Engineer: The target is a lipoprotein with a Yx(FWY)xxD motif, from Actinomycetota.

Target sequence: MKRTATVVTCVAAFLFTTALTGCSSGSGDASGEGEGHGPVSSSASPSKPATVDTKSAGKLGTILVDDKGRTLYLFLADKKNKSNCSGACAKAWPPLLTKGDAKPGKGVEKKLLDTTKRSGGGTQVTYNGHPLYYYVGDSKPGQTNGQDLDQFGAEWYVLNAKGKQVGS

Starting binder: DEKRRIRKLNMQLKVIIILLFDAYPEAKKNENLVKIFEGIEYYLDNGIDDEEEAMQFLKDSGEFIKNYIEEIGDKELLKAIEYFIKQQ

Co-folded model of the target and the binder:
């Protein structure tokens, strides 16, 4: 049985009765979350070359991931080898940064791998001309929670091994 | 299809709140923002039973967050929440 009444009551009371005190105590019990990586500053300097790999992602097919299996995305507001995602955008969608050239993993076409300089510093990996990003809403490898989102002015999608947008 | 759209909107609003809490840790003391975050997590974990109720939650949560960001004066987050609101 879901605790629907408890949460729904809190949400509903939020709008019409600010005094539904039963919901006020729900804070503070979510201790110790393991978490993949926190916000990544776009000015951070990686210590080694990034690796781009592939992984089967169910109905999305084979998609690009990093060496830890974390999903990588493209941003439709970007231009070929040029990121248009900085500031708050880059905090939500951290760029895949590299020291030097990126390494191709299994299933990745080396000729499609490249890099681009970010305006705030740092070198971002691109694939088939698409700058690559993580998504802060993916707390574990294998999650694709950023797929088909529309944030910061355009849509976000995973890529296949050919460097093409998956979906839409 | 409408449930998928509502899930997508909840995910997008979650990220805005995460950015707000990261940039302005004092925002975590606002009980309404915490309840909004918990409501978002509820819908993402349990799915959508009542689509009207879930959409009303997103509308009201978006306006509350927008008003909070306006008082802070953070232009980037304001742009992000305004873009979210226009999608509804």
């Amino acid at each position: 049985m879901k605790r629907t009444a408890t949460v729904v009551t809190c949400v509903a009371a939020f709008l019409f009765t600010t005094a539904l005190t039963g919901c006020s105590s729900g804070s503070g019990d979510a201790s110790g979350e393991g978490e993949g990586h926190g916000p990544v500053s776009s000015s951070a300097s990686p210590s080694k070359p990034a690796t781009v790999d592939t992984k089967s992602a169910g109905k999305l097919g084979t998609i690009l991931v990093d060496d830890k299996g974390r999903t990588l995305y493209l941003f439709l507001a970007d231009k070929k080898n040029k990121s248009n995602c900085s500031g708050a955008c880059a905090k939500a969608w951290p760029p895949l940064l590299t020291k030097g050239d990126a390494k191709p993993g299994k299933g990745v076409e080396k000729k499609l791998l490249d890099t681009t300089k970010r305006s705030g510093g740092g070198t971002q990996v691109t694939y088939n001309g698409h700058p690559l990003y993580y998504y802060v809403g993916d707390s574990k490898p294998g999650q694709t929670n950023g797929q088909d989102l529309d944030q910061f002015g355009a849509e976000w999608y995973v890529l296949n091994a050919k460097g093409k947008q998956v979906g839409s | 299809d409408e449930k998928r759209r509502i899930r997508k909107l909840n995910m997008q609003l979650k990220v805005i709140i995460i950015l707000l809490f990261d940039a302005y840790p004092e925002a975590k003391k606002n009980e309404n923002l915490v309840k909004i975050f918990e409501g978002i997590e509820y819908y993402l974990d349990n799915g959508i039973d009542d689509e009207e109720e879930a959409m009303q939650f997103l509308k009201d949560s978006g306006e509350f967050i927008k008003n909070y960001i306006e008082e802070i004066g953070d232009k980037e987050l304001l742009k992000a929440i305004e873009y979210f609101i226009k999608q509804q």

Analyst: All structures and binding effects here are computed predictions, so experiments might show something different.

Engineer: The first step is F57Y, in the binder's fourth helix. What happens?

Analyst: The predicted effect is positive, and this becomes the working design. Phe57 rests against target Val11. Tyrosine keeps the aromatic ring, adds a hydroxyl and also reaches target Ala12 as the pose shifts, so broader packing may explain the gain.

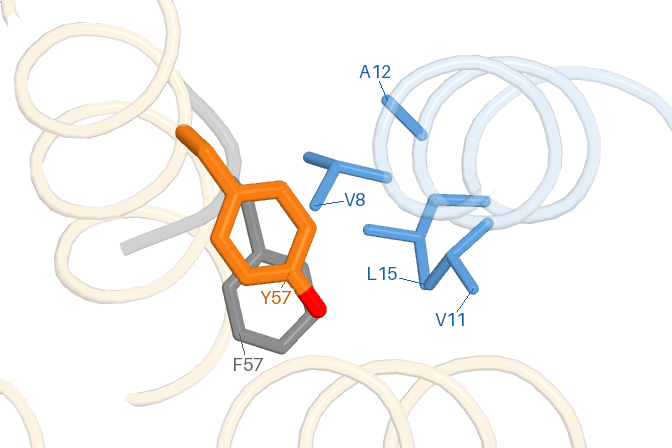
F57Y, with the old side chain gray, the new one orange, and target Val8, Val11, Ala12 and Leu15 blue. Each close-up shows one of several predicted models, with close polar atoms joined by dashes; the description keeps to bonds found in a majority of the models.

Engineer: What about K8R, E53R, E76I and Y83R together?

Analyst: They are strongly disfavored by the calculation, and no reliable pose emerges. Beforehand, binder Lys8 forms a salt bridge with target Asp148, and binder Glu53 touches target Ala5. Binder Glu76 and Tyr83 hydrogen-bond to the target's Ala88 backbone and Asp150, respectively. Disturbing any of these could contribute.

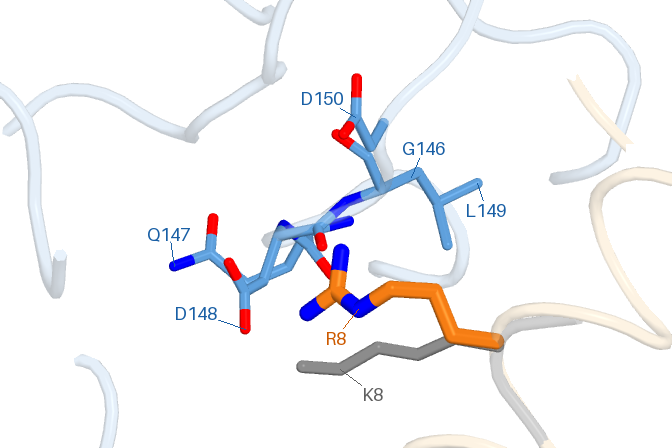
K8R overlaid on the earlier pose, near target Asp148, Leu149 and Asp150.

Engineer: And N32R, K35G, E53P and Y83E?

Analyst: That is a far poorer predicted binder, with no dependable placement. The original residues meet target Leu15 (faintly), Phe14, Ala5 and Asp150, respectively. Glycine and proline tend to destabilize helices, and glutamate could repel target Asp150, but these causes can't be separated.

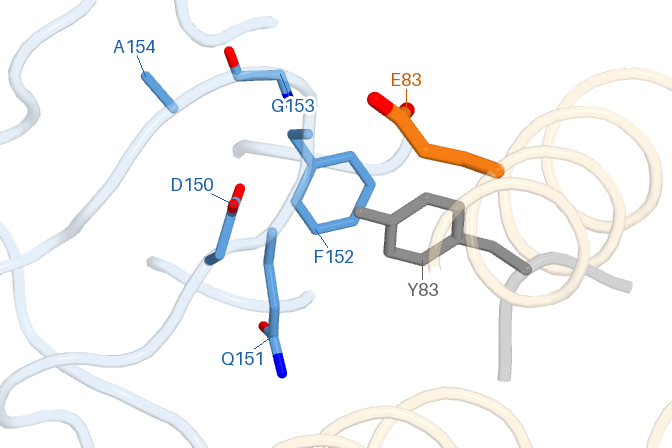
Y83E beside target Asp150, Gln151 and Gly153.

Engineer: How does E38D, in helix 3, fare?

Analyst: The predicted effect is about neutral, so the working design stays. The pose shifts, but neither side chain holds a lasting target contact, which may be why shortening this acid matters little.

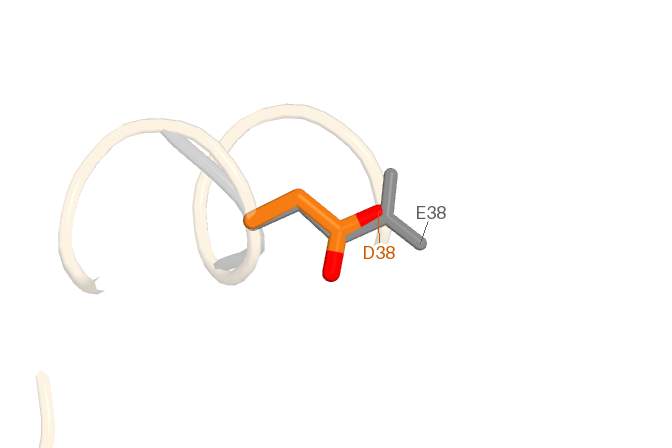
E38D, with the old binder overlaid on the new pose and no target residue close enough to draw.

Engineer: What does I18D do in helix 1?

Analyst: It is expected to hurt badly, and the pose becomes uncertain. Binder Ile18 has no stable target contact here, so lost contacts don't explain it. Aspartate is charged and a poor helix former, and might unsettle the binder itself.

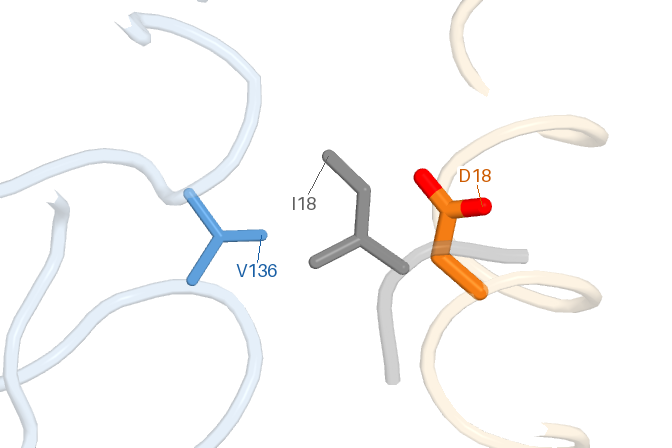
I18D near target Val136.

Engineer: And G39E, in helix 3?

Analyst: The calculation favors it, and it joins the working design. Gly39 only grazes target Val11, whereas glutamate lies against target Val7. In the shifted pose, binder Glu38 meets target Val11, and binder Tyr43 packs and hydrogen-bonds with target Arg3. Replacing flexible glycine may also steady the helix.

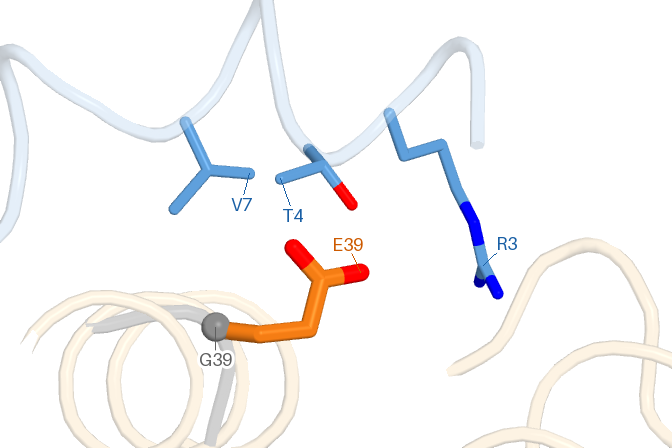
G39E near target Arg3, Thr4 and Val7, with the old binder overlaid on the new pose.

Engineer: What comes of Q12M, in helix 1?

Analyst: The predicted effect is strongly negative. Binder Gln12 sits against target Leu149 and Gln151, hydrogen-bonds to the target's Asp150 backbone, and bonds through its own backbone to Gln151. Methionine merely brushes target Leu15 in a different pose. It lacks glutamine's amide, which probably helps anchor this helix.

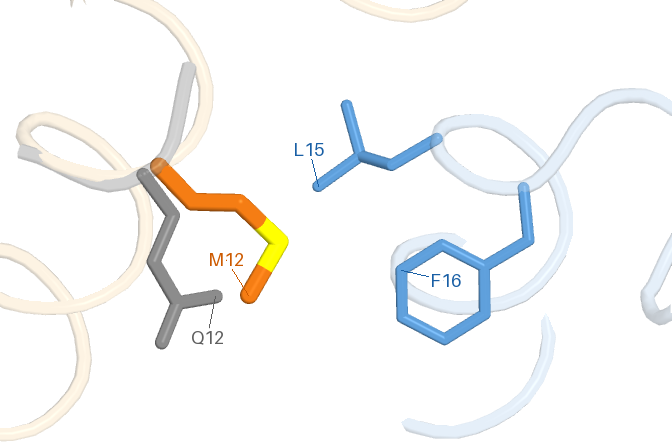
Q12M near target Leu15 and Phe16, with the old binder overlaid on the new pose.

Engineer: Suppose D22Y, E38L, E39S and A80F come together?

Analyst: Predicted binding is much poorer, with no trustworthy pose. Binder Asp22 has no regular partner, but binder Glu38, Glu39 and Ala80 touch target Val11, Val7 and Phe152, respectively. A bulky ring replacing alanine might crowd Phe152, though no edit is isolated.

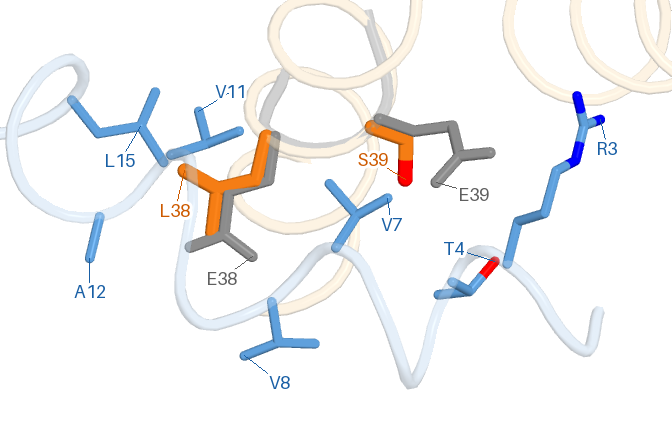
E38L and E39S overlaid on the earlier pose, near target Arg3, Val7 and Val11.

Engineer: How about K8Y, V34A, E41D and E76M?

Analyst: The calculation heavily disfavors them and cannot place the binder with confidence. Tyrosine lacks the charge that pairs binder Lys8 with target Asp148. Methionine lacks the polar end of binder Glu76, which sits by target Gly87 and bonds to the Ala88 backbone. Binder Val34 and Glu41 make no consistent target contact, though their edits could affect the fold.

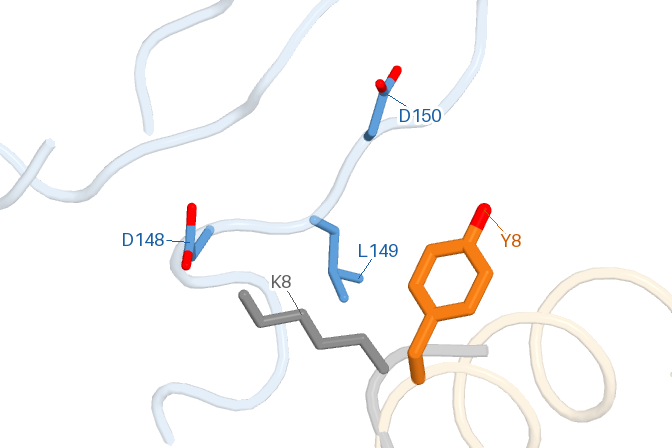
K8Y beside target Asp148, Leu149 and Asp150.

Engineer: What does M11I do in helix 1?

Analyst: It is expected to hurt this design greatly. Binder Met11 lies against target Tyr135, Asn145 and Leu149, while the shorter, branched isoleucine keeps only the first two. As the pose shifts, binder Lys8 loses its packing against target Asp148, and binder Gln12 loses its hydrogen bonds to target Asp150 and Gln151. Those neighboring losses may be the real cost.

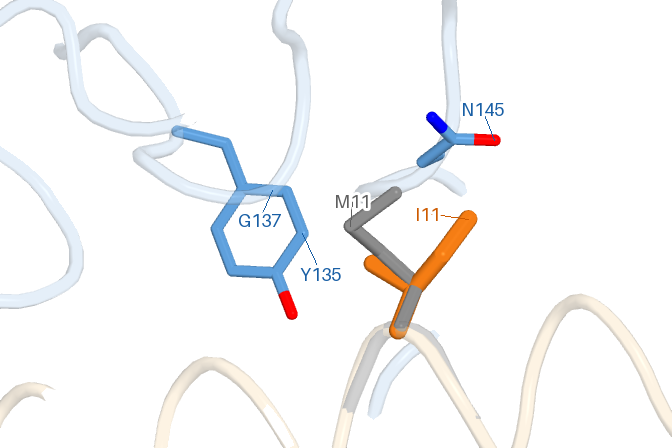
M11I near target Tyr135, Gly137 and Asn145, with the old binder overlaid on the new pose.

Engineer: And D60E, in helix 4?

Analyst: Predicted binding is essentially unchanged, so the edit isn't kept. Neither acid steadily engages the target. Binder Tyr43 and Glu53 lose touch with target Arg3 as the pose shifts, suggesting those contacts are dispensable here.

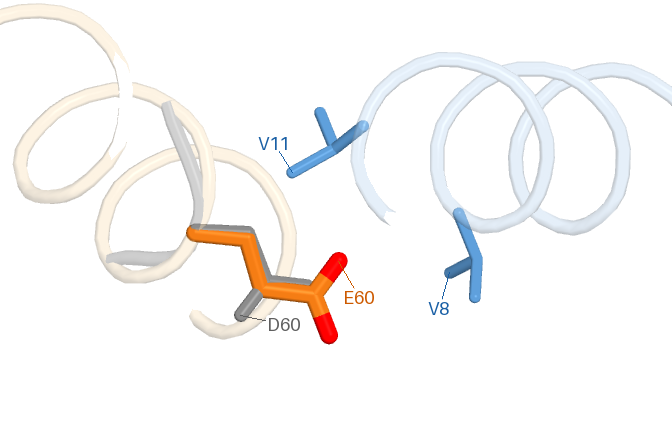
D60E near target Val8 and Val11, with the old binder overlaid on the new pose.

Engineer: What about M11I, Y57F, D60E and Q88L together?

Analyst: This is a better predicted binder and becomes the working design, undoing F57Y. Binder Ile11 again meets target Tyr135 and Asn145 without Leu149, but this time binder Lys8 and Gln12 keep their contacts. Binder Ile18 takes over target Val136 from binder Val15, and binder Glu53 leaves target Arg3.

Binder positions 57, 60 and 88 have no persistent target contact before or after, so the contacts don't readily explain the gain. No single edit earns the credit, and the effect of M11I appears to depend on its companions.

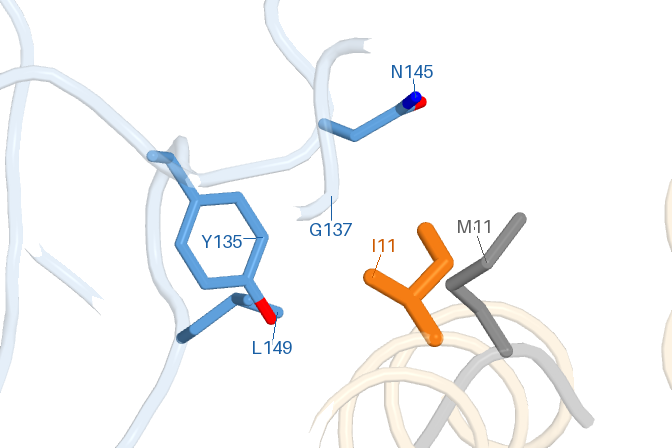
M11I among target Tyr135, Gly137, Asn145 and Leu149.

Engineer: How does L19E, in helix 1, turn out?

Analyst: The calculation strongly disfavors it. Binder Leu19 nestles against target Lys91 and Ala92, whereas glutamate finds no steady partner and the binder adopts a different pose. Despite the lysine's charge, this patch seems to want nonpolar packing against its carbon chain and the alanine's methyl group.

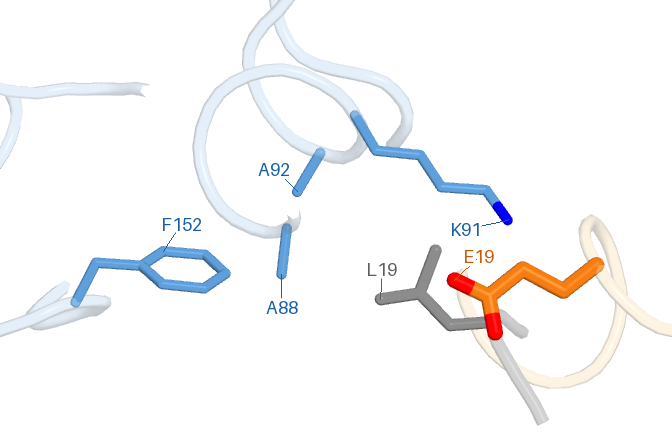
L19E near target Ala88, Lys91, Ala92 and Phe152.

Engineer: And Y83N, in helix 5?

Analyst: The predicted effect is negative. Binder Tyr83 hydrogen-bonds to target Asp150 and covers Asp150, Gln151 and Gly153, while asparagine offers only a bond to the Asp150 backbone. In the shifted pose, binder Lys8 trades its contacts with target Asp148 and Leu149, salt bridge included, for a bond to the target's Gln147 backbone. Binder Ile11 and Val15 gain target Gly137 and Val136, respectively, apparently too little to compensate.

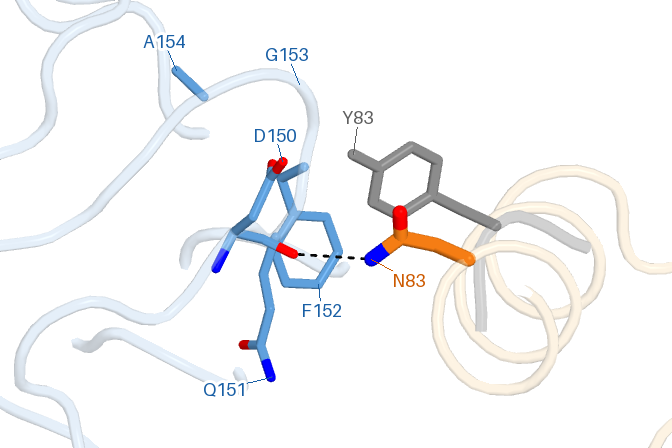
Y83N beside target Asp150, Gln151 and Gly153.

Engineer: What follows from R7M, I11F, Y42H and Y83F?

Analyst: They make a much poorer predicted binder whose position is unresolved. Binder Arg7 and Tyr83 lose the polar groups suited to their hydrogen bonds with target Asn145 and Asp150. Binder Phe11 might crowd target Tyr135, and histidine might fit target Arg3 less well than binder Tyr42 does. The blame could be shared.

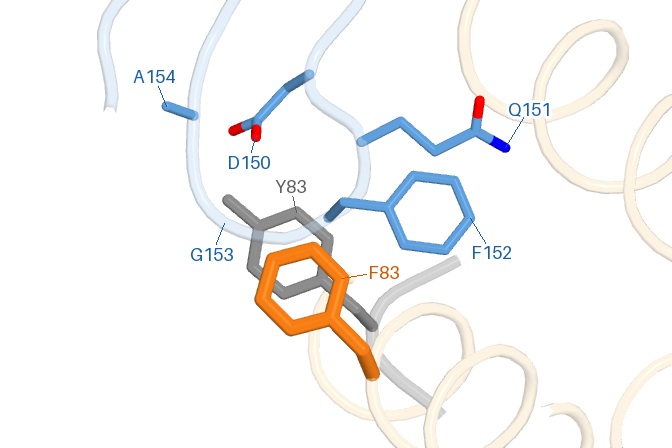
Y83F beside target Asp150, Gln151 and Gly153.

Engineer: And the step with I18V, K28L, E38N and E76A?

Analyst: That set is expected to hurt severely, leaving no convincing pose. It trims binder Ile18, which meets target Val136, and binder Glu76, which meets target Gly87 and Ala88. Binder Lys28 only skims target Ala19, and binder Glu38 now lacks a stable partner, so the trimming is a plausible but unproven cause.

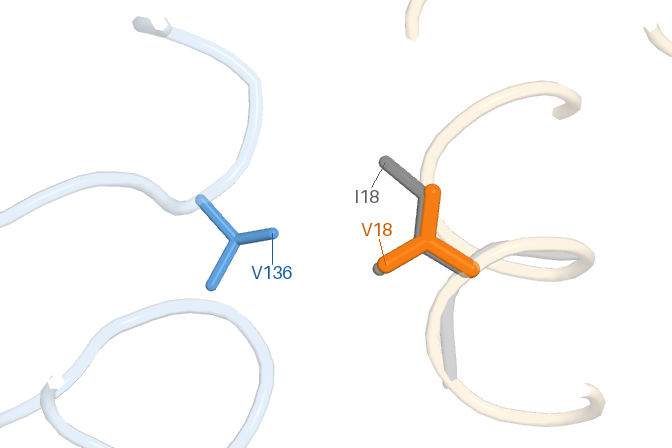
I18V overlaid on the earlier pose, near target Val136.

Engineer: Which design is best overall?

Analyst: The working design carrying M11I, G39E, D60E and Q88L. It is a far better predicted binder than the start, with a confidently modelled interface.

Final sequence: DEKRRIRKLNIQLKVIIILLFDAYPEAKKNENLVKIFEEIEYYLDNGIDDEEEAMQFLKESGEFIKNYIEEIGDKELLKAIEYFIKQL

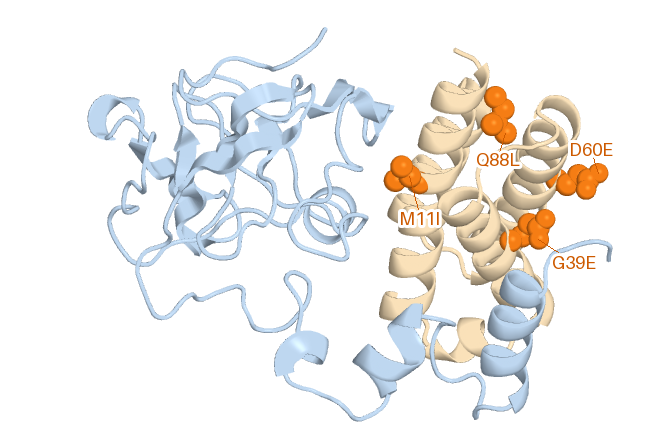
The final complex, with the target pale blue, the binder pale orange and side chains that differ from the start as orange spheres.

Engineer: So what does this target want from a binder?

Analyst: The predictions favor a first helix combining polar anchors with nonpolar packing. Binder Arg7 bonds to target Asn145, binder Lys8 pairs with target Asp148, and binder Gln12 bonds to target Asp150 and Gln151. Aliphatic residues at binder positions 11, 15, 18 and 19 cover target Tyr135, Val136, Lys91 and Ala92, though isoleucine at 11 is favored only in combination.

In helix 5, they favor keeping Tyr83's ring and hydroxyl at target Asp150, which binder Gln87 also contacts. Binder Glu76 meets target Ala88, and the small binder Ala80 meets target Phe152, though neither is tested alone. In helix 3, glutamate is preferred to glycine at 39, and ends up salt-bridged to target Arg3, where binder Tyr42 also packs.

The predictions argue against acids at binder positions 18 and 19, swapping the amide at 12 for methionine, and shrinking the tyrosine at 83.